# Side-chain changes in a minibinder against a type-4 uracil-DNA glycosylase

The target is a type-4 uracil-DNA glycosylase from Gammaproteobacteria, a member of an enzyme family that removes uracil from DNA. The site is a largely hydrophobic helical surface bordered by loops.

Target sequence: MPAHRIPSAPTTPLAKPVDTVPSGTLTALRAQAQDCRRCDLWKPATQVVFGAGPARAPLMIIGEQPGDQEDQQGRPFVGPAGQLLGTLMADAGLDPAMAYVTNTVKHFKFVPRGKRRLHQRATAGEQAACRPWLAAELLRVRPRIVLALGAMAAQTLFGNAFRLTTERGQWRALDGRTTALASWHPSAILRMREPDRTATRALLREDLAQVAAALDNLR

Starting binder, 67 residues: MKTKEEKLEELKKLQKLYKEGKITKDELVEKIMEKVNLGYLIAFVAVYKAIEDDEDLSEIYDEWVNK

The predicted pose of the binder on its target:
Amino acid sequence: MPAHRIPSAPTTPLAKPVDTVPSGTLTALRAQAQDCRRCDLWKPATQVVFGAGPARAPLMIIGEQPGDQEDQQGRPFVGPAGQLLGTLMADAGLDPAMAYVTNTVKHFKFVPRGKRRLHQRATAGEQAACRPWLAAELLRVRPRIVLALGAMAAQTLFGNAFRLTTERGQWRALDGRTTALASWHPSAILRMREPDRTATRALLREDLAQVAAALDNLR
Amino acid sequence: MKTKEEKLEELKKLQKLYKEGKITKDELVEKIMEKVNLGYLIAFVAVYKAIEDDEDLSEIYDEWVNK
Repeated sequence: MPAHRIPSAPTTPLAKPVDTVPSGTLTALRAQAQDCRRCDLWKPATQVVFGAGPARAPLMIIGEQPGDQEDQQGRPFVGPAGQLLGTLMADAGLDPAMAYVTNTVKHFKFVPRGKRRLHQRATAGEQAACRPWLAAELLRVRPRIVLALGAMAAQTLFGNAFRLTTERGQWRALDGRTTALASWHPSAILRMREPDRTATRALLREDLAQVAAALDNLR
Repeated sequence: MKTKEEKLEELKKLQKLYKEGKITKDELVEKIMEKVNLGYLIAFVAVYKAIEDDEDLSEIYDEWVNK
């Protein structure tokens, strides 16, 4: 049997960002994001998980991706990682009402396993396609302080050479009015064994205390 | 390791290409990320300010990244 020529499927440039950053109020952006098809993650996900919090929050917290609970509830940081974050924020005196919370990627990515949905990391292309939403959020919230949680969020801020293990907990300028800090993502802490889990939890708490102090100095 | 001077010169070249219409705003952000080794958000904010305020991208970078 002779080989048949297979026509090339169009390969969308999945790593290529969309040409424009979306505009509008946060309410309008959230509504627009419901119909986002910039990558393929919308297809299996239940819904987009856009950022949430005060429109003029002095703090923006940037995580990595929604998990199963976030996908089902449509809100960021509502699963086990979010609960740990909330506990550590309270311990550090960091008021959650001061924060707009979002993720680098706005749709849950998973593989089915029976009745469960097992989290999968977004590709570089999926991350790049989603970044314009993060830029739009930054422009609208205009925070004074940014906290990046996890390597994906930190590298979106600071570049691919950034390393959490050596560079977390150090303030860096984002622009002329905004400063940023990176720390461990709570989901990484939850997957650690002792004594690393306790030690790393203390580091995140310490970094959150720095954020709380910086917020206090803005008053 | 790229020097500060090399990064500033690259930013000047890239901004000129943008002003001449040879690359789009999105392409400018991407090229800064690649050639100046900056993260997306820093590159985006620098380009946004340079365009909105009609300022030199190299001067914005020089003020921000060294603080």

Every structure and binding outcome here comes from computation rather than experiment.

In the starting model, the binder's third helix lays Tyr40, Leu41, Ile42, Phe44, Val45 and Tyr48 across the site, flanked by Asp26 and Met33 from helix 2 and Trp64 from helix 4. Each candidate is compared with the parent sequence, meaning the best design so far.

## Asn37Leu

In this binder, Asn37Leu sharply reduces predicted binding. Asn37 sits in the loop before helix 3 and only grazes the target's Ala161, yet the leucine version cannot be docked reliably. Asparagine often stabilizes turns, so it may matter more for loop shape than for contact.

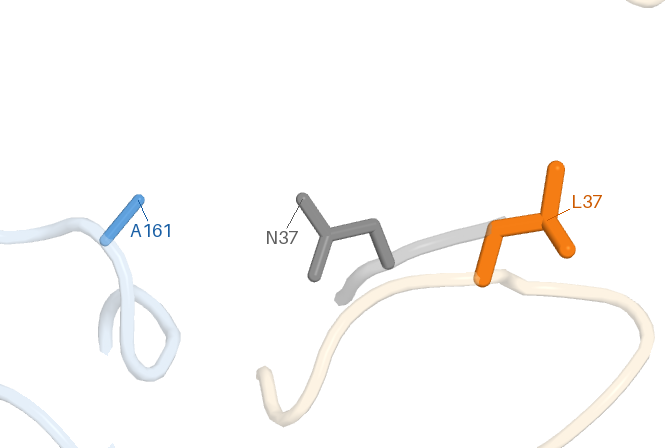
Asn37Leu, with the old side chain in gray, the new one in orange and the target's Ala161 in blue. Throughout, dashed lines are the polar contacts of just the one model drawn; only those that persist from model to model count as bonds in the text.

## Trp64Tyr

Here Trp64Tyr lowers modelled binding. The tryptophan rests against the target's Asp175, while tyrosine leaves the binder's placement uncertain. Its smaller ring may cover that target loop less well.

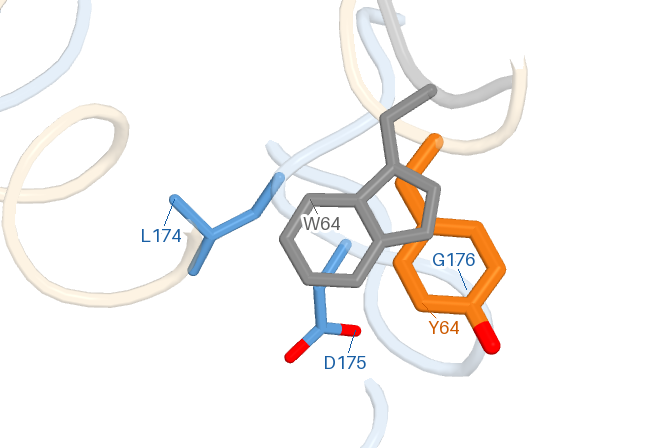
Trp64Tyr laid onto the parent's pose, beside target Leu174, Asp175 and Gly176.

## Ile32Phe

Incorporating Ile32Phe is expected to reduce affinity greatly. Ile32, in helix 2, has no lasting contact with the target, and the variant yields no convincing complex. The contacts do not explain this, though a bulky ring could disturb the binder's own packing.

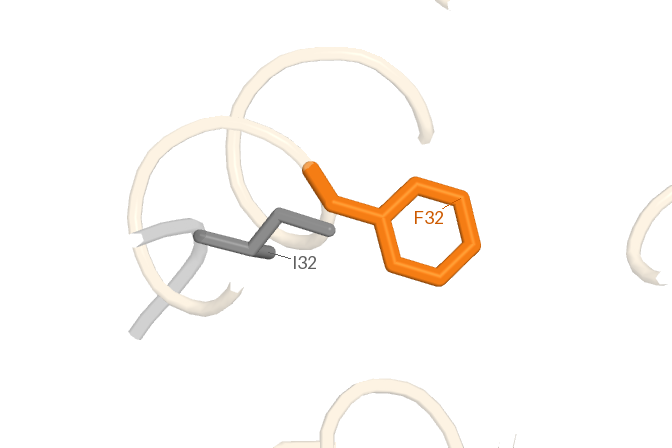
Ile32Phe, with no target residue close enough to draw.

## Tyr40Phe

Tyr40Phe on the target: probable impairment, by prediction. Tyr40 lies against target Arg131, Ala135 and Thr156, and its backbone hydrogen-bonds to that of Thr156. Phenylalanine lacks only the hydroxyl but gives no dependable pose, suggesting that the polar tip matters.

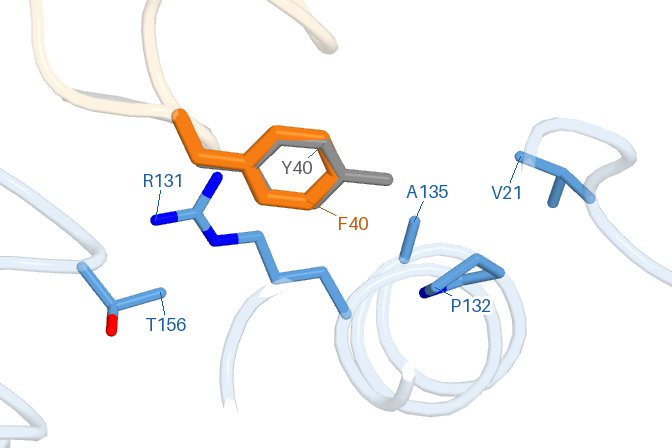
Tyr40Phe among target residues including Arg131, Ala135 and Thr156.

## Gly39Phe

Here Gly39Phe is examined. Predicted binding to the target is greatly diminished by it. Gly39, in the loop just before helix 3, skims the target from Gln155 to Gly159. With phenylalanine no clear arrangement emerges, probably because such a close approach leaves no room for a ring.

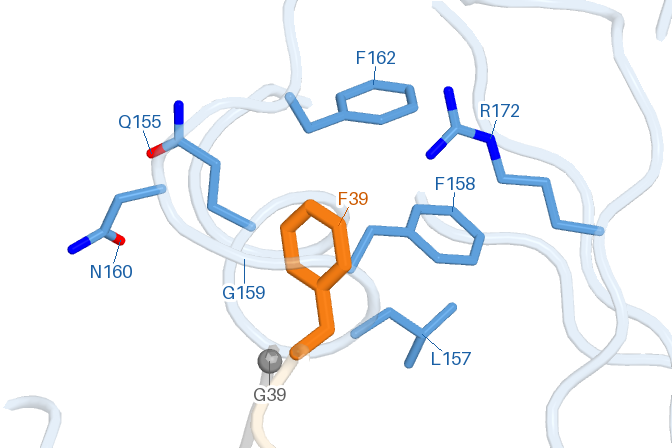
Gly39Phe laid onto the parent's pose, near target Gln155, Leu157, Phe158 and Gly159.

## Asn37Thr

In this binder, Asn37Thr reduces computed binding. The light touch on target Ala161 gives way to an uncertain complex. Threonine costs less than leucine did, perhaps because it stays small and polar, but neither replaces asparagine in this loop.

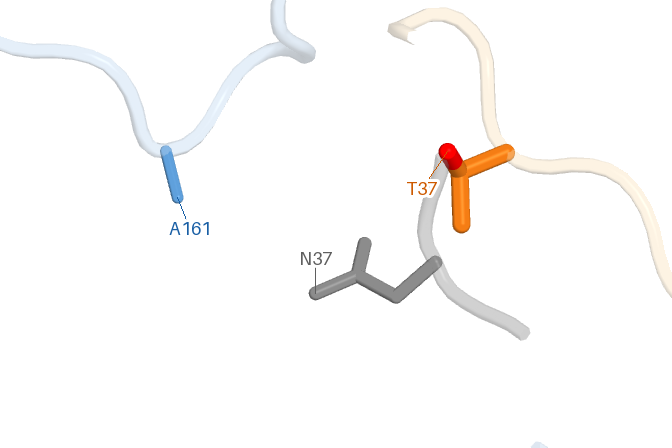
Asn37Thr beside target Ala161.

## Leu41Trp

Here Leu41Trp lowers predicted binding severely. Leu41 nestles against target Leu134 and Leu157 and makes another backbone hydrogen bond to Thr156. The tryptophan variant has no trustworthy placement. A hydrophobic patch still has a size limit, which the indole probably exceeds.

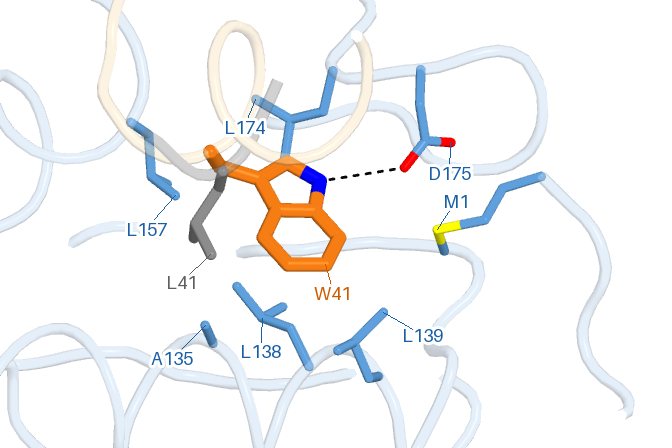
Leu41Trp with target residues including Ala135, Leu138, Leu139 and Leu157.

## Gly39Val

Incorporating Gly39Val is predicted to reduce affinity. Where glycine brushes the target around Thr156, valine leaves the docking unresolved. The penalty is smaller than for phenylalanine, consistent with crowding, although the loop may also need glycine's backbone freedom. The starting design remains the parent sequence.

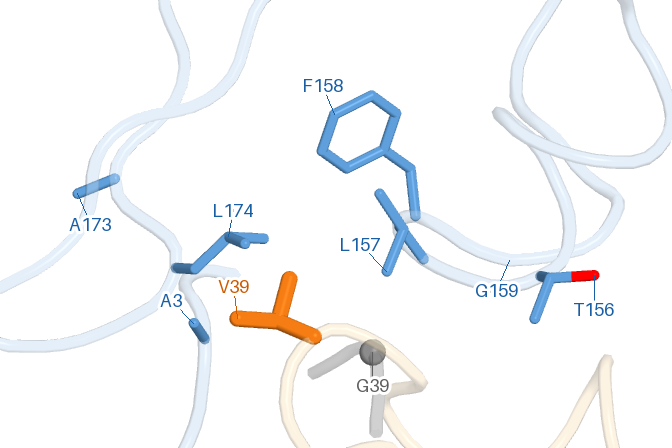
Gly39Val near target Thr156, Leu157, Phe158 and Gly159.

## Lys25Ala

Lys25Ala on the target: probable improvement, and a large one by prediction. Lys25, in helix 2, has no stable partner, whereas alanine touches target Val18. Elsewhere, the binder's Glu30 gains a salt bridge to Arg131, and its Phe44 and Tyr48 reach Val18 and Pro17, respectively.

Removing a long, charged side chain plausibly lets this nonpolar part of the target loop settle against the binder, so the benefit spreads beyond one position. Lys25Ala becomes the parent sequence.

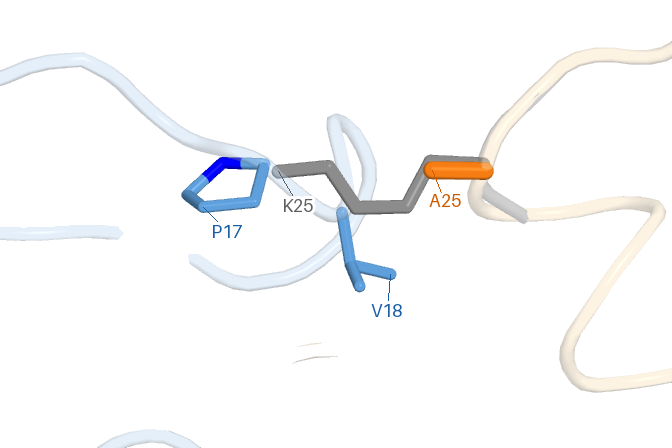
Lys25Ala beside target Pro17 and Val18, with the old binder laid onto the new pose.

## Ile42Leu

Here Ile42Leu is examined. Modelled binding is essentially unaffected by it. Both isomers contact target Leu157, Phe158 and Leu174. The binder's Tyr40 picks up Pro132 and its Trp64 hydrogen-bonds to the Leu174 backbone, but Val45 loses target Asp175 and Trp64 loses Gly176. These shifts appear to cancel, and the parent keeps isoleucine.

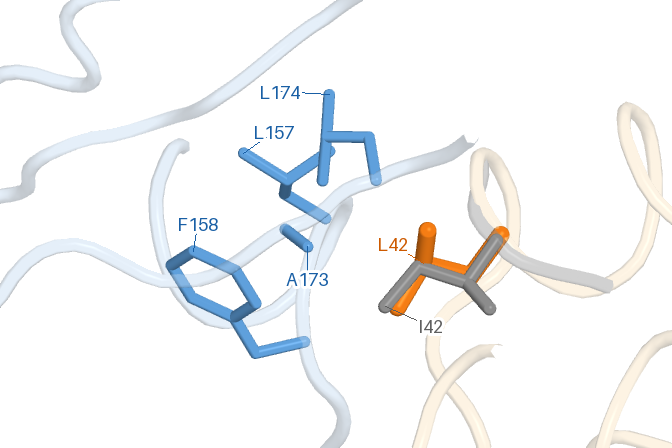
Ile42Leu amid target Leu157, Phe158, Ala173 and Leu174.

## Ala25Trp

In this binder, Ala25Trp reduces predicted binding. Tryptophan meets target Pro17 instead of Val18, and the pose shifts. The binder's neighboring Asp26 loses its packing against Val18 and Thr20 and a hydrogen bond to Thr20. Taken with lysine, this suggests that position 25 is best kept small.

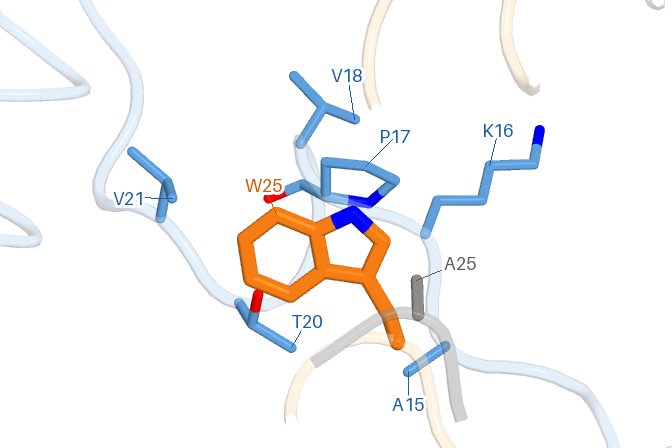
Ala25Trp near target residues including Pro17, Val18 and Thr20.

## Glu52Asp

Here Glu52Asp lowers computed binding steeply. Glu52, in helix 3, makes no persistent target contact in the parent, and the variant cannot be placed with confidence. Contacts offer no explanation, but aspartate's poorer helix-forming tendency may contribute.

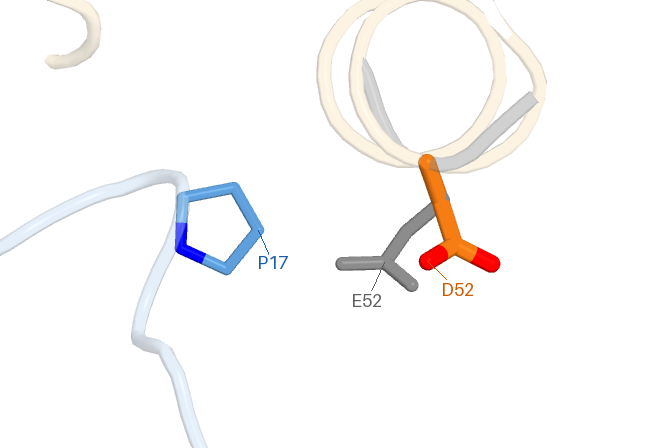
Glu52Asp laid onto the parent's pose, near target Pro17.

## Ile42Gln

Incorporating Ile42Gln is expected to boost affinity. Glutamine keeps the contacts with target Leu157 and Phe158 and gives up Leu174, so the contacts alone do not account for the gain. Its methylene groups may supply enough packing while its amide better tolerates water. The parent sequence is now Lys25Ala/Ile42Gln.

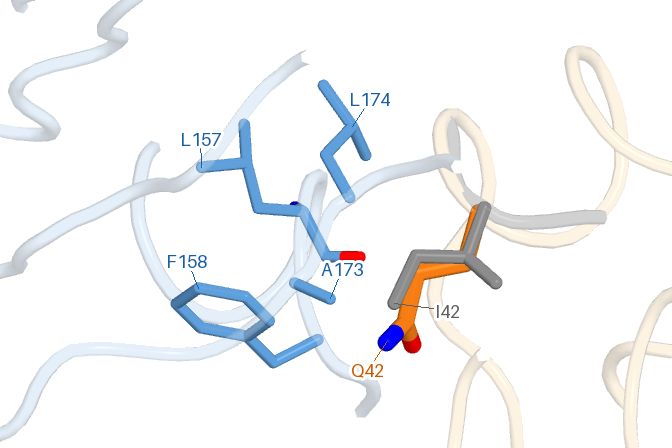
Ile42Gln amid target Leu157, Phe158, Ala173 and Leu174.

## Tyr40Arg

Tyr40Arg on the target: probable impairment, predicted to be severe. Tyrosine covers target Arg131, Ala135 and Thr156, while arginine produces no credible binding mode. It removes the aromatic ring and would put a positive charge near Arg131, either of which could be responsible.

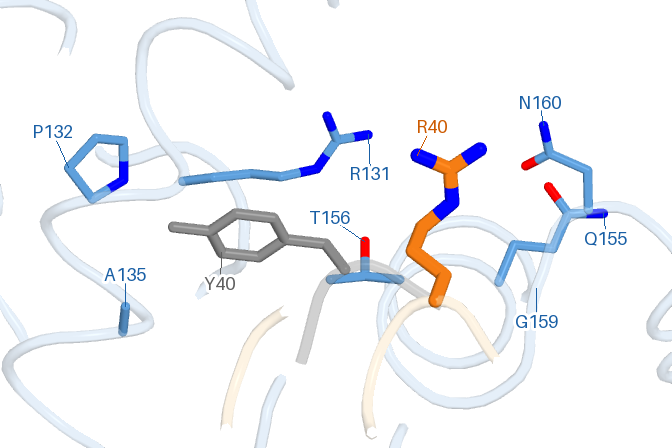
Tyr40Arg with target residues including Arg131, Ala135 and Thr156.

## Asp26Tyr

Here Asp26Tyr is examined. Predicted binding is diminished by it. Asp26 lies along target Val18, Asp19 and Thr20, hydrogen-bonding to the backbone of the last two and to the Thr20 side chain. Tyrosine keeps only packing against Thr20.

The binder's Tyr18 gains a hydrogen bond to the target's Ala15 backbone, and its Ala25 moves onto Lys16 and Pro17, but Ala25 and Phe44 both lose target Val18. Aspartate's hydrogen bonds seem to outweigh any repulsion from nearby Asp19.

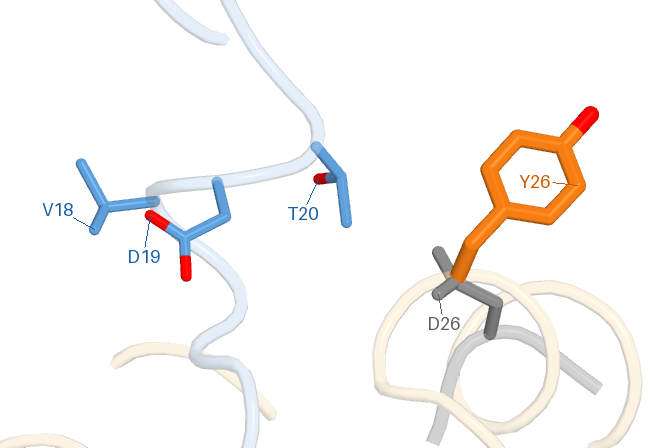
Asp26Tyr beside target Val18, Asp19 and Thr20.

## Tyr40Phe on Lys25Ala/Ile42Gln

In this binder, Tyr40Phe again reduces modelled binding. This time there is a pose to inspect, and phenylalanine retains the contacts with target Arg131, Ala135 and Thr156, including the backbone hydrogen bond. The hydroxyl is thus favored in both backgrounds, though no specific contact shows why.

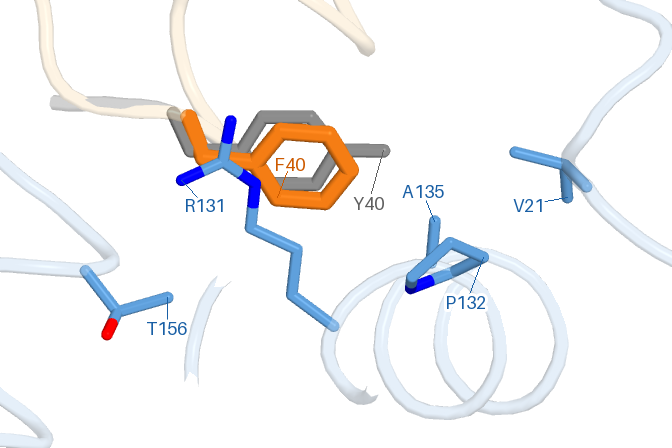
Tyr40Phe with target Val21, Arg131, Pro132, Ala135 and Thr156.

## Val65Phe

Here Val65Phe raises predicted binding. Val65, in helix 4, has no regular contact with the target, but phenylalanine reaches its Ala173 and Leu174. The binder's Gln42 also gains a hydrogen bond to the Ala173 backbone. The larger side chain probably bridges a gap at the interface's edge that valine cannot span. The change joins the parent sequence.

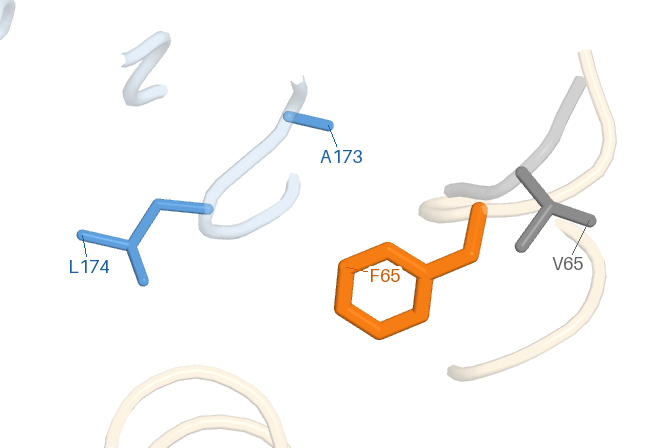
Val65Phe beside target Ala173 and Leu174.

## Gly39Ile

Incorporating Gly39Ile is predicted to reduce affinity greatly. Glycine passes close to target Gln155 through Gly159, and isoleucine prevents reliable docking even in this improved parent. Like phenylalanine and valine, it probably crowds the target or strains the loop.

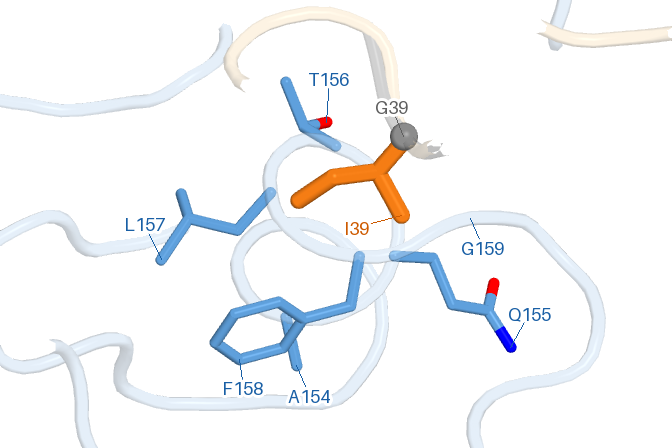
Gly39Ile laid onto the parent's pose, beside target Ala154 through Gly159.

## Lys25Ala/Ile42Gln/Val65Phe

The best design in the series is Lys25Ala/Ile42Gln/Val65Phe. Its predicted binding is far better than the starting design's, and its interface is modelled with confidence.

Final sequence: MKTKEEKLEELKKLQKLYKEGKITADELVEKIMEKVNLGYLQAFVAVYKAIEDDEDLSEIYDEWFNK

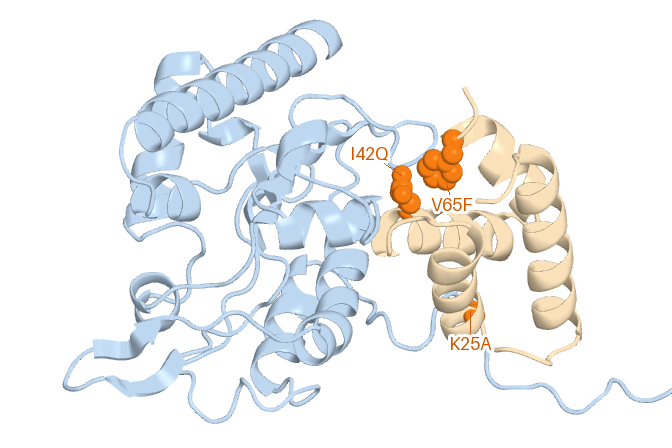
The final complex, with the target in pale blue, the binder in pale orange and the Lys25Ala/Ile42Gln/Val65Phe side chains as orange spheres.

## What this target wants from a binder

At the center, the predictions favor a largely hydrophobic face on helix 3. The binder's Tyr40 and Leu41 cover the target's helices and hydrogen-bond to its Thr156 backbone, with tyrosine preferred to phenylalanine or arginine, and leucine to tryptophan. Phe44, Val45 and Tyr48 extend that face, although none is varied here. At position 42, glutamine outranks isoleucine, while leucine makes little difference.

On one flank, the models favor a small Ala25 against target Val18 and a hydrogen-bonding Asp26 along target Asp19 and Thr20, with the binder's Glu30 pairing with Arg131. On the other, they favor large aromatics, Trp64 and Phe65, against the target loop from Ala173 to Gly176.

The predictions disfavor bulk at binder positions 25, 39 and 41. They also favor keeping Ile32, Asn37, Gly39 and Glu52, the last of which touches target Pro17 in the final model. Every replacement tried at those positions fares worse, so a residue with little target contact should not be assumed free to change.